# Changing an antibody Fv against a MerR family transcriptional regulator

Target, a MerR family transcriptional regulator from Betaproteobacteria: MSTLIVEEEIQLTLVELCQACNAPAEYVSAWVYEGVLTPSGQTPEDWRFSGESLRRAQQARWLARDMEVNAQGVGIVLDLLDEIAALQSRLQRAGLR

Starting Fv and first reference, numbered sequentially along each chain: VH: EVQLVESGGGLVQPGGSLRLSCAASGFTLEFYFIHWVRQAPGKGLEWVASIYADRDHFSYADSVKGRFTISADTSKNTAYLQMNSLRAEDTAVYYCARLPFFSPSYWGQGTLVTVSS VL: DIQMTQSPSSLSASVGDRVTITCRASQSISDFLAWYQQKPGKAPKLLIYSHDQLASGVPSRFSGSRSGTDFTLTISSLQPEDFATYYCQQYFNKPWTFGQGTKVEIK

Folding the sequences together gives this model.
């Protein structure tokens, strides 16, 4: 019998995400527009964000605030970090020294 | 250096139209929110409209919705505010501004719009 | 809409005085409050962002603080160049709203 893992679906509104990651709505919206975050919903009022979006927004906030990276640049950096993590995972599975 | 320069203000009759320009230099306008903020003579500041030109996202204050249109020409690094059906209460100095990260920071010098008969 | 209620609307002060201006948000805006200085015929100049961070080049006599939704701008020792109108602005969420302004005059 496999263990059922019931993930509690975290569905934050724009305002709730802004509060949770301590960023203004304009910045979070720019991250959505540049593809850094991909909420469900069509308009900002209807957007719903997952827990993964919260972690990604926290990374975006650090880049934007502390390194002064605009939303387009945040997208590039985070995509590159995702690729590095994926490559590292492949290396680990292959046991490469 | 970052600069924003407004132009296109002037005297216009009620019901008339004007188009304001906000020429940006020192940064690529397309990847930042650009705001129009106005100030009636002797009064405070009022946000009017915003555009994020990359992916063409915009918003308006209720007081101007349906009458004003914000747009940008990214090849000219310039934002525009088309103001139609102007009213006396639209009389103000119009500023364009760019928010730096975590604060609103860069403002143009303003352009005066006067709506009177 | 988030209302920003600023007080006082005006004050008179002498060089060297400590000046305090307050701004109250009608709902939570987290830390995202800015203070501006505006002189006649000029665009607003940013003094404080994120409620207590000094903008580049702003003298240390300016400071900001927060208690819940109440925000305070303090000028510890007023200088001749500080006679101006001051505005608070929330930039947490749309529409971005400003306080009504506080005019600081020489007396």
């Amino acid at each position: 019998m496999s263990t059922l893992i019931v993930e509690e679906e975290i569905q934050l509104t724009l305002v709730e995400l802004c509060q949770a990651c301590n960023a203004p709505a304009e910045y979070v919206s720019a991250w959505v527009y540049e593809g850094v975050l991909t909420p469900s919903g069509q308009t900002p009022e209807d957007w719903r964000f997952s827990g993964e979006s919260l972690r990604r927004a926290q990374q975006a906030r650090w880049l934007a605030r502390d390194m002064e990276v605009n939303a387009q640049g945040v997208g590039i950096v985070l995509d590159l970090l995702d690729e590095i993590a994926a490559l590292q995972s492949r290396l680990q599975r292959a046991g490469l020294r | 250096e970052v600069q924003l320069v407004e132009s296109g203000g002037g005297l216009v009759q009620p019901g008339g139209s004007l188009r304001l320009s906000c020429a940006a230099s020192g940064f690529t306008l397309e990847f930042y929110f650009i705001h129009w903020v106005r100030q009636a003579p002797g009064k405070g500041l009022e946000w009017v409209a915003s555009i994020y030109a990359d992916r063409d996202h915009f918003s308006y204050a209720d007081s101007v919705k349906g009458r004003f249109t914000i747009s940008a020409d990214t090849s000219k690094n310039t934002a525009y505010l088309q103001m139609n059906s102007l009213r006396a209460e639209d009389t103000a100095v119009y500023y364009c501004a760019r928010l730096p990260f975590f604060s609103p920071s860069y403002w143009g010098q303003g352009t005066l719009v006067t709506v009177s008969s | 809409d988030i209302q920003m209620t600023q007080s006082p609307s005006s004050l008179s002060a002498s060089v060297g005085d400590r000046v305090t201006i307050t701004c109250r948000a009608s709902q939570s805006i987290s830390d995202f409050l800015a203070w501006y200085q505006q002189k006649p015929g000029k665009a607003p100049k940013l003094l404080i962002y994120s409620h207590d961070q000094l903008a580049s080049g702003v003298p240390s006599r300016f400071s900001g603080s927060r208690s819940g939704t109440d925000f305070t701008l303090t000028i510890s020792s007023l200088q001749p160049e500080d006679f101006a109108t001051y505005y608070c602005q929330q930039y947490f969420n749309k529409p971005w709203t400003f306080g009504q302004g506080t005019k600081v005059e020489i007396k």

All structures and outcomes were computed, not measured in the laboratory.

## Heavy-chain Phe33Asn/Tyr52Lys

For the Phe33Asn/Tyr52Lys mutant, binding was expected to be far weaker than the reference's. Both rings had rested against target Ala30 and Tyr33, and heavy-chain Tyr52 had hydrogen-bonded to target Glu34. The mutant could not be placed reliably, so lost aromatic packing was only a plausible cause.

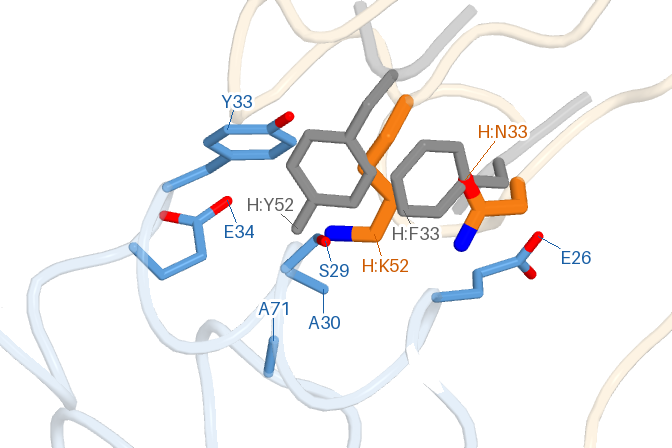
Heavy-chain Phe33Asn/Tyr52Lys overlaid on the earlier pose near target Ala30, Tyr33 and Glu34, with old side chains gray, new ones orange and target residues blue. Only one of the repeated predictions is pictured each time, with dashes for its possible hydrogen bonds; the description keeps to bonds found in a majority of the models.

## Heavy-chain Arg55Thr/Phe102Trp

Modeled here was Arg55Thr/Phe102Trp, which appeared to enhance binding and became the reference. Heavy-chain Thr55 stayed against target Tyr33 but gave up arginine's hydrogen bond to that residue's backbone and its salt bridge with target Glu34. Heavy-chain Trp102 kept phenylalanine's contacts with target Arg61 and Arg65 and added Ala23, Tyr27 and Ala64.

Elsewhere, light-chain Asp31 gained a hydrogen bond to target Asn22, and light-chain Phe92 left target Gln19. Broader packing may have outweighed the losses, but neither change was tested alone.

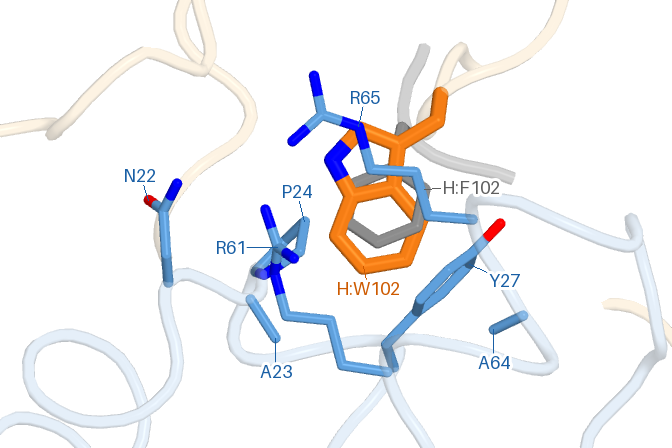
Heavy-chain Phe102Trp among target Ala23, Tyr27, Arg61, Ala64 and Arg65.

## Heavy-chain Ser103Leu

When Ser103Leu was made, predicted binding fell sharply. The serine had no lasting target contact, and the mutant gave no dependable structure, so contacts did not explain the drop.

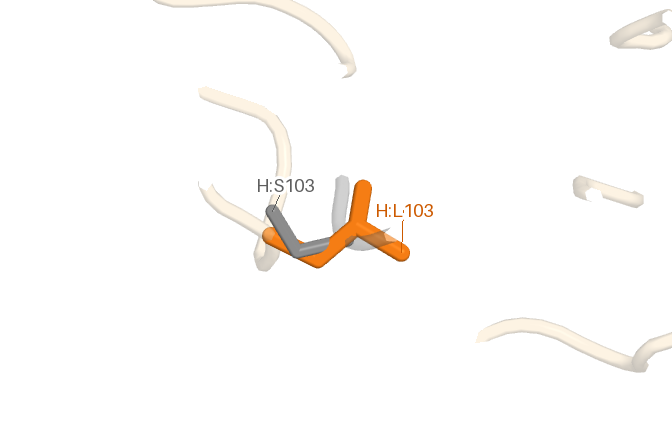
Heavy-chain Ser103Leu, with no target residue near enough to draw.

## Heavy-chain Phe101Gly

For Phe101Gly, binding was expected to be stronger than the reference's, and the change was carried forward. The phenylalanine had leaned on target Pro24 and Tyr27, whereas glycine only grazed Tyr27. Next door, however, heavy-chain Trp102 gained a backbone hydrogen bond to target Tyr27. Glycine allows backbone shapes that other residues resist, and it probably let CDR-H3 settle into a better fit.

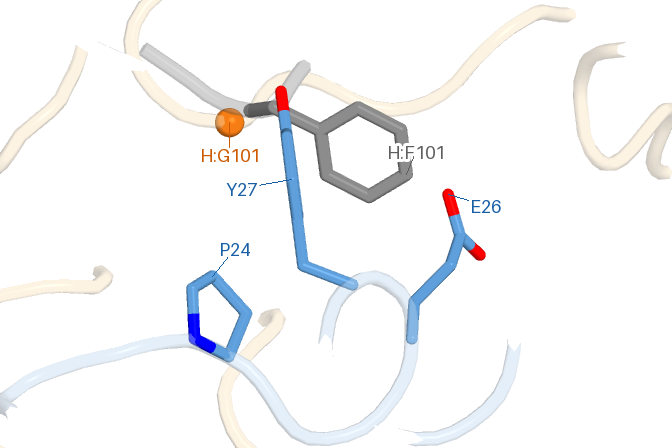
Heavy-chain Phe101Gly beside target Pro24, Glu26 and Tyr27.

## Heavy-chain Ser103Leu beside Gly101

Ser103Leu was modeled on this new reference, and it appeared to impair binding severely. Serine had brushed target Tyr27, while leucine lay against target Glu68. A hydrophobic group is a poor partner for a carboxylate, but the large loss in both backgrounds suggested that the loop itself might not accommodate leucine.

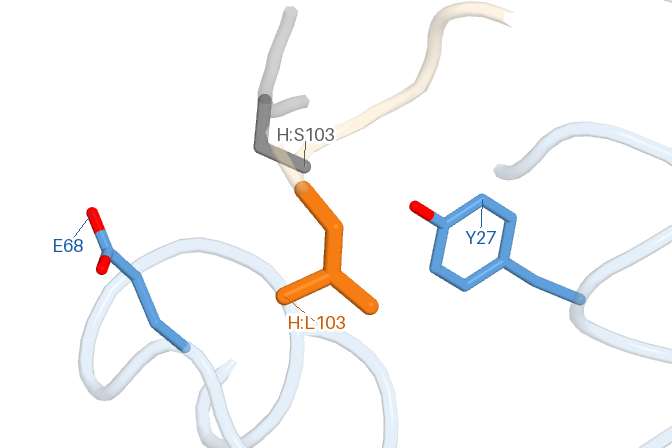
Heavy-chain Ser103Leu with target Tyr27 and Glu68.

## Heavy-chain Asp54Tyr/Thr55Ser

With Asp54Tyr/Thr55Ser, computed binding went down. Tyrosine packed against target Glu34 and removed the aspartate's nearby negative charge, which would ordinarily help. Serine, lacking threonine's methyl group, nearly lost touch with target Tyr33. Either that loss or tyrosine's bulk could have outweighed the relief of repulsion.

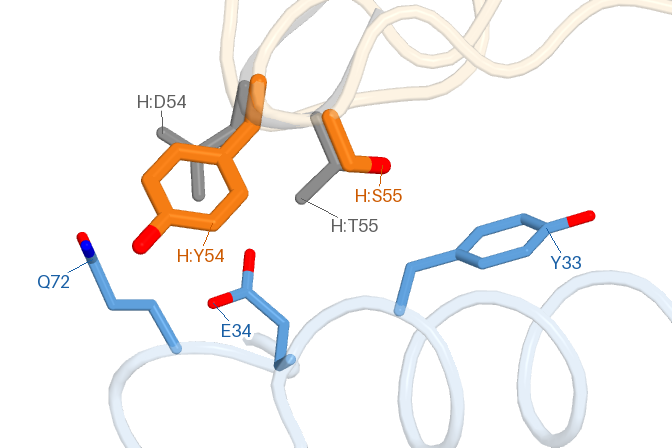
Heavy-chain Asp54Tyr/Thr55Ser near target Tyr33, Glu34 and Gln72.

## Heavy-chain Trp102Glu/light-chain Ser30Leu

The Trp102Glu/Ser30Leu mutant was expected to bind much more weakly than the reference. Heavy-chain Trp102 had nestled among target Ala23, Pro24, Tyr27, Trp31, Arg61, Ala64 and Arg65, and light-chain Ser30 had hydrogen-bonded to target Asn22. No trustworthy pose emerged. Despite the arginines, the tryptophan's site probably needed nonpolar surface more than negative charge, and leucine's side chain could not replace the serine's bond.

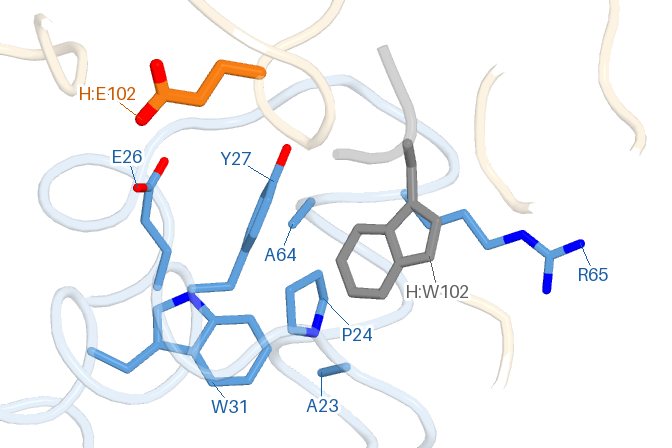
Heavy-chain Trp102Glu overlaid on the earlier pose among target Pro24, Tyr27, Trp31 and Arg65.

## Heavy-chain His57Val

In the model, His57Val appeared to weaken binding greatly. Histidine had lain against target Tyr33, but valine found no stable partner. Heavy-chain Tyr52 also lost its packing with that tyrosine, and heavy-chain Trp102 its backbone bond to target Tyr27. The flat histidine ring may therefore have helped to seat the wider interface.

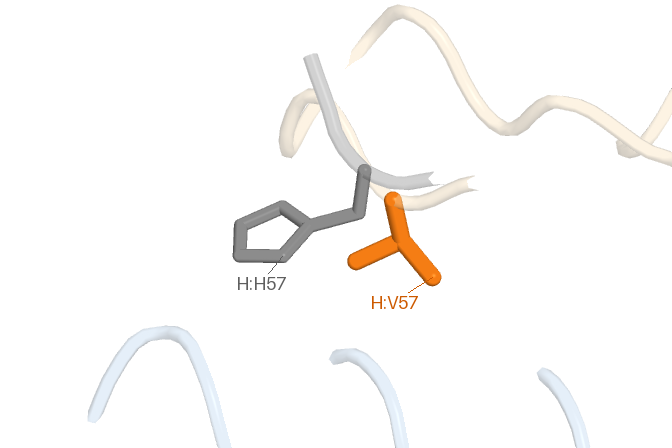
Heavy-chain His57Val, with the old binder overlaid on the new pose and no target residue near enough to draw.

## Heavy-chain Tyr52Phe/light-chain Phe32Val

Making Tyr52Phe/Phe32Val sent predicted binding steeply down. Heavy-chain Phe52 preserved the ring's packing but had no hydroxyl to bond with target Glu34. Light-chain Val32 held target Pro24 but lost Asn22 and Ala23, although light-chain Asp31 now rested against target Asn22. Either loss, or both, could have been responsible.

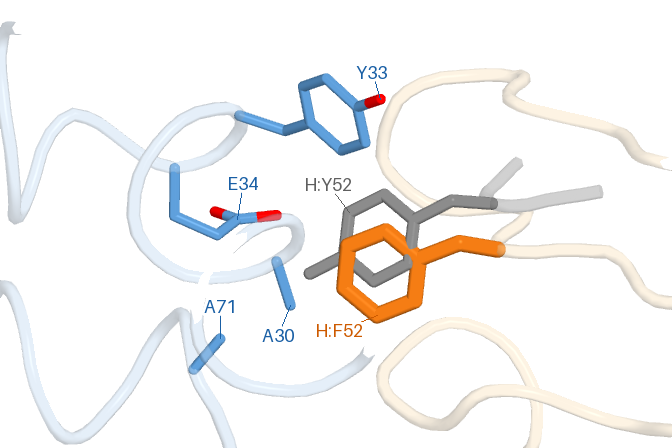
Heavy-chain Tyr52Phe beside target Ala30, Tyr33 and Glu34.

## Heavy-chain Asp54His/Trp102Phe

For Asp54His/Trp102Phe, binding was expected to be stronger, and this mutant became the reference. Where aspartate had faced a like charge, heavy-chain His54 hydrogen-bonded to target Glu34 and packed against it and target Gln72.

The restored heavy-chain Phe102 lost target Trp31 but kept tryptophan's other contacts, including the backbone bond, and so reached further than in the starting Fv. Turning repulsion into a hydrogen bond was a plausible benefit, though the two changes were not separated.

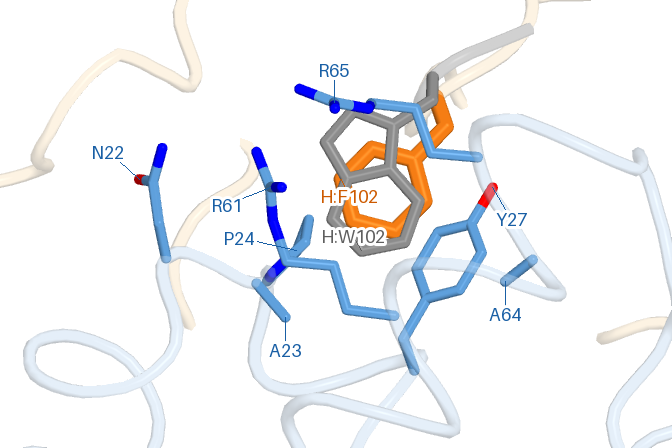
Heavy-chain Trp102Phe among target Ala23, Pro24, Tyr27, Arg61, Ala64 and Arg65.

## Light-chain Tyr91Ala/Phe92Tyr

Modeling Tyr91Ala/Phe92Tyr appeared to leave binding about the same, so the reference was kept. Light-chain Ala91 surrendered most of tyrosine's contact with target Pro24. Light-chain Tyr92 traded packing against target Val15 and Gln19 for a hydrogen bond to the Gln19 backbone, while retaining target Cys18 and the backbone bond with target Ala25. Gain and losses may have cancelled, or each may have mattered little.

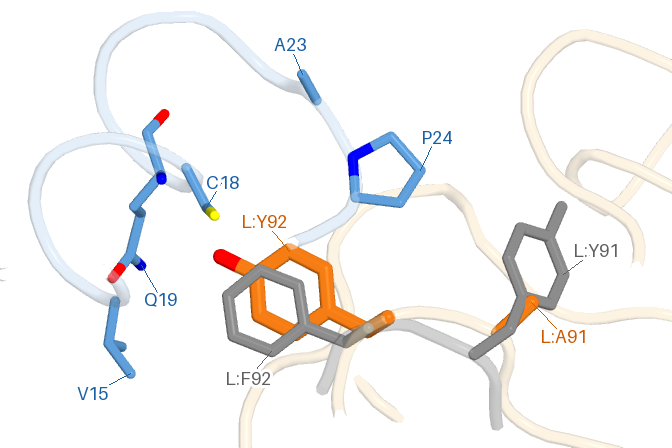
Light-chain Tyr91Ala/Phe92Tyr near target Val15, Cys18, Gln19 and Pro24.

## Heavy-chain Phe33Trp/Gly101Thr

When Phe33Trp/Gly101Thr was introduced, computed binding declined. Heavy-chain Trp33 gained a hydrogen bond to the backbone of target Glu26 but lost target Ala30. Heavy-chain Thr101 packed against target Glu26 and Tyr27 and hydrogen-bonded to the latter, while heavy-chain Phe102 lost its backbone bond to the same tyrosine. The new bonds apparently did not repay what was displaced.

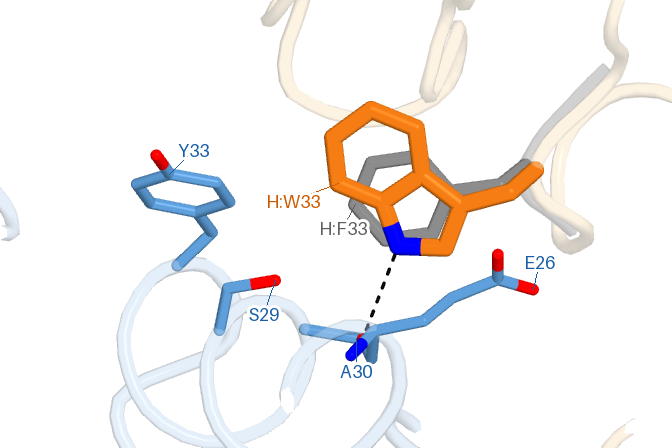
Heavy-chain Phe33Trp with target Glu26, Ser29, Ala30 and Tyr33.

## Heavy-chain Phe31His/Phe102Val

For Phe31His/Phe102Val, expected binding was weaker than the reference's. Heavy-chain His31 replaced packing against target Gln72 with a hydrogen bond. Heavy-chain Val102 kept the backbone bond but no longer reached target Ala23, Pro24 or Arg61. Valine was probably too small for the site, though the histidine may also have contributed.

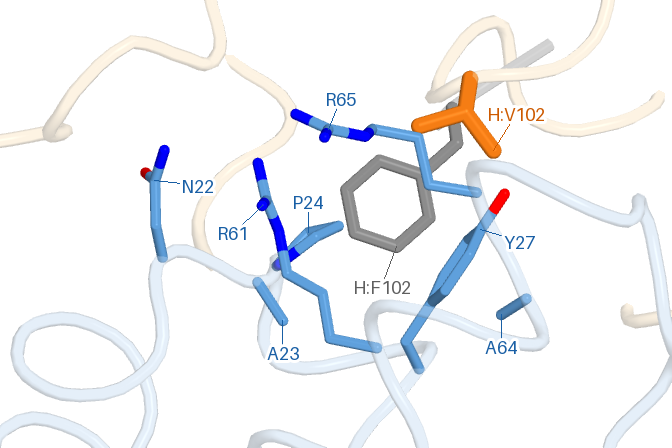
Heavy-chain Phe102Val among target Ala23, Pro24, Tyr27 and Arg61.

## Heavy-chain Phe102Arg

Modeled alone, Phe102Arg appeared to impair binding badly. The mutant's position on the target was uncertain, but the change removed a well-packed ring and presumably brought positive charge close to target Arg61 and Arg65.

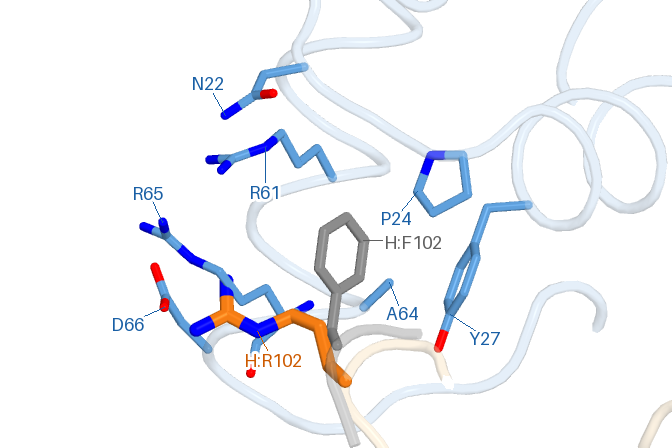
Heavy-chain Phe102Arg overlaid on the earlier pose near target Tyr27, Arg61 and Arg65.

## Heavy-chain His57Val/light-chain Asn93Ser

With His57Val/Asn93Ser in place, predicted binding dropped. Light-chain Ser93 scarcely reached target Ala25, against which asparagine had packed. Heavy-chain Val57 did contact target Tyr33 this time, yet its earlier result alone suggested that a branched side chain was a poor substitute for the ring.

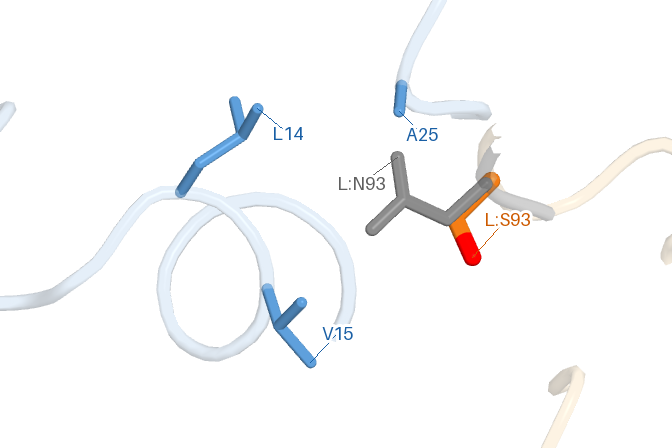
Light-chain Asn93Ser near target Leu14, Val15 and Ala25.

## Heavy-chain Gly101Tyr/light-chain Tyr91Phe

For Gly101Tyr/Tyr91Phe, binding was expected to be far weaker than the reference's. Heavy-chain Tyr101 packed against target Tyr27, while light-chain Phe91 retained little contact with target Pro24. Since removing a ring at heavy-chain 101 had helped earlier, restoring one was the likelier culprit, though this pair could not prove it.

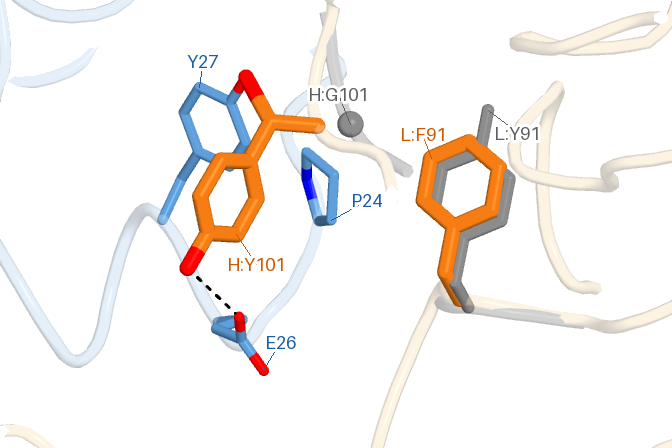
Heavy-chain Gly101Tyr and light-chain Tyr91Phe with target Pro24, Glu26 and Tyr27.

## The final design: heavy-chain Asp54His/Arg55Thr/Phe101Gly

The best design carried these three changes, with heavy-chain 102 back at phenylalanine and the light chain unaltered. It was predicted to bind far better than the starting Fv, with a confidently modeled interface.

Final sequence: VH: EVQLVESGGGLVQPGGSLRLSCAASGFTLEFYFIHWVRQAPGKGLEWVASIYAHTDHFSYADSVKGRFTISADTSKNTAYLQMNSLRAEDTAVYYCARLPGFSPSYWGQGTLVTVSS VL: DIQMTQSPSSLSASVGDRVTITCRASQSISDFLAWYQQKPGKAPKLLIYSHDQLASGVPSRFSGSRSGTDFTLTISSLQPEDFATYYCQQYFNKPWTFGQGTKVEIK

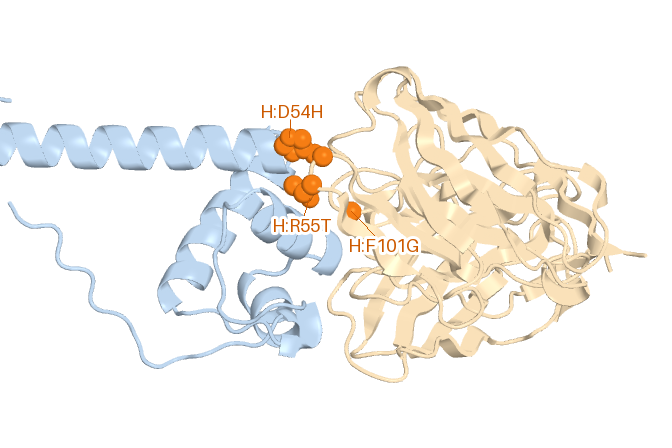
The whole final complex, with the target pale blue, the binder pale orange and side chains that differ from the start as orange spheres.

## What the predictions favored

In heavy-chain CDR-H3, the predictions favored glycine at 101, an aromatic ring at 102 and serine over leucine at 103. This arrangement set the ring among target Ala23, Pro24, Tyr27, Arg61, Ala64 and Arg65, with a backbone hydrogen bond to Tyr27.

Around target Tyr33, they favored packing by heavy-chain Phe33, Tyr52, Thr55 and His57, while heavy-chain Tyr52 and His54 supplied hydrogen bonds to the acidic target Glu34. Heavy-chain His35 and light-chain Trp96 met target Glu26 but were never varied.

Along target residues 22 to 25, the best design kept polar light-chain Ser30 and Asn93 and aromatic light-chain Phe32, Tyr91 and Phe92, although the last two tolerated a paired change.

The predictions argued against bulk at heavy-chain 101 or 103, a charged or small side chain at heavy-chain 102, and valine at heavy-chain 57. Where those lessons came from paired changes, they were less certain.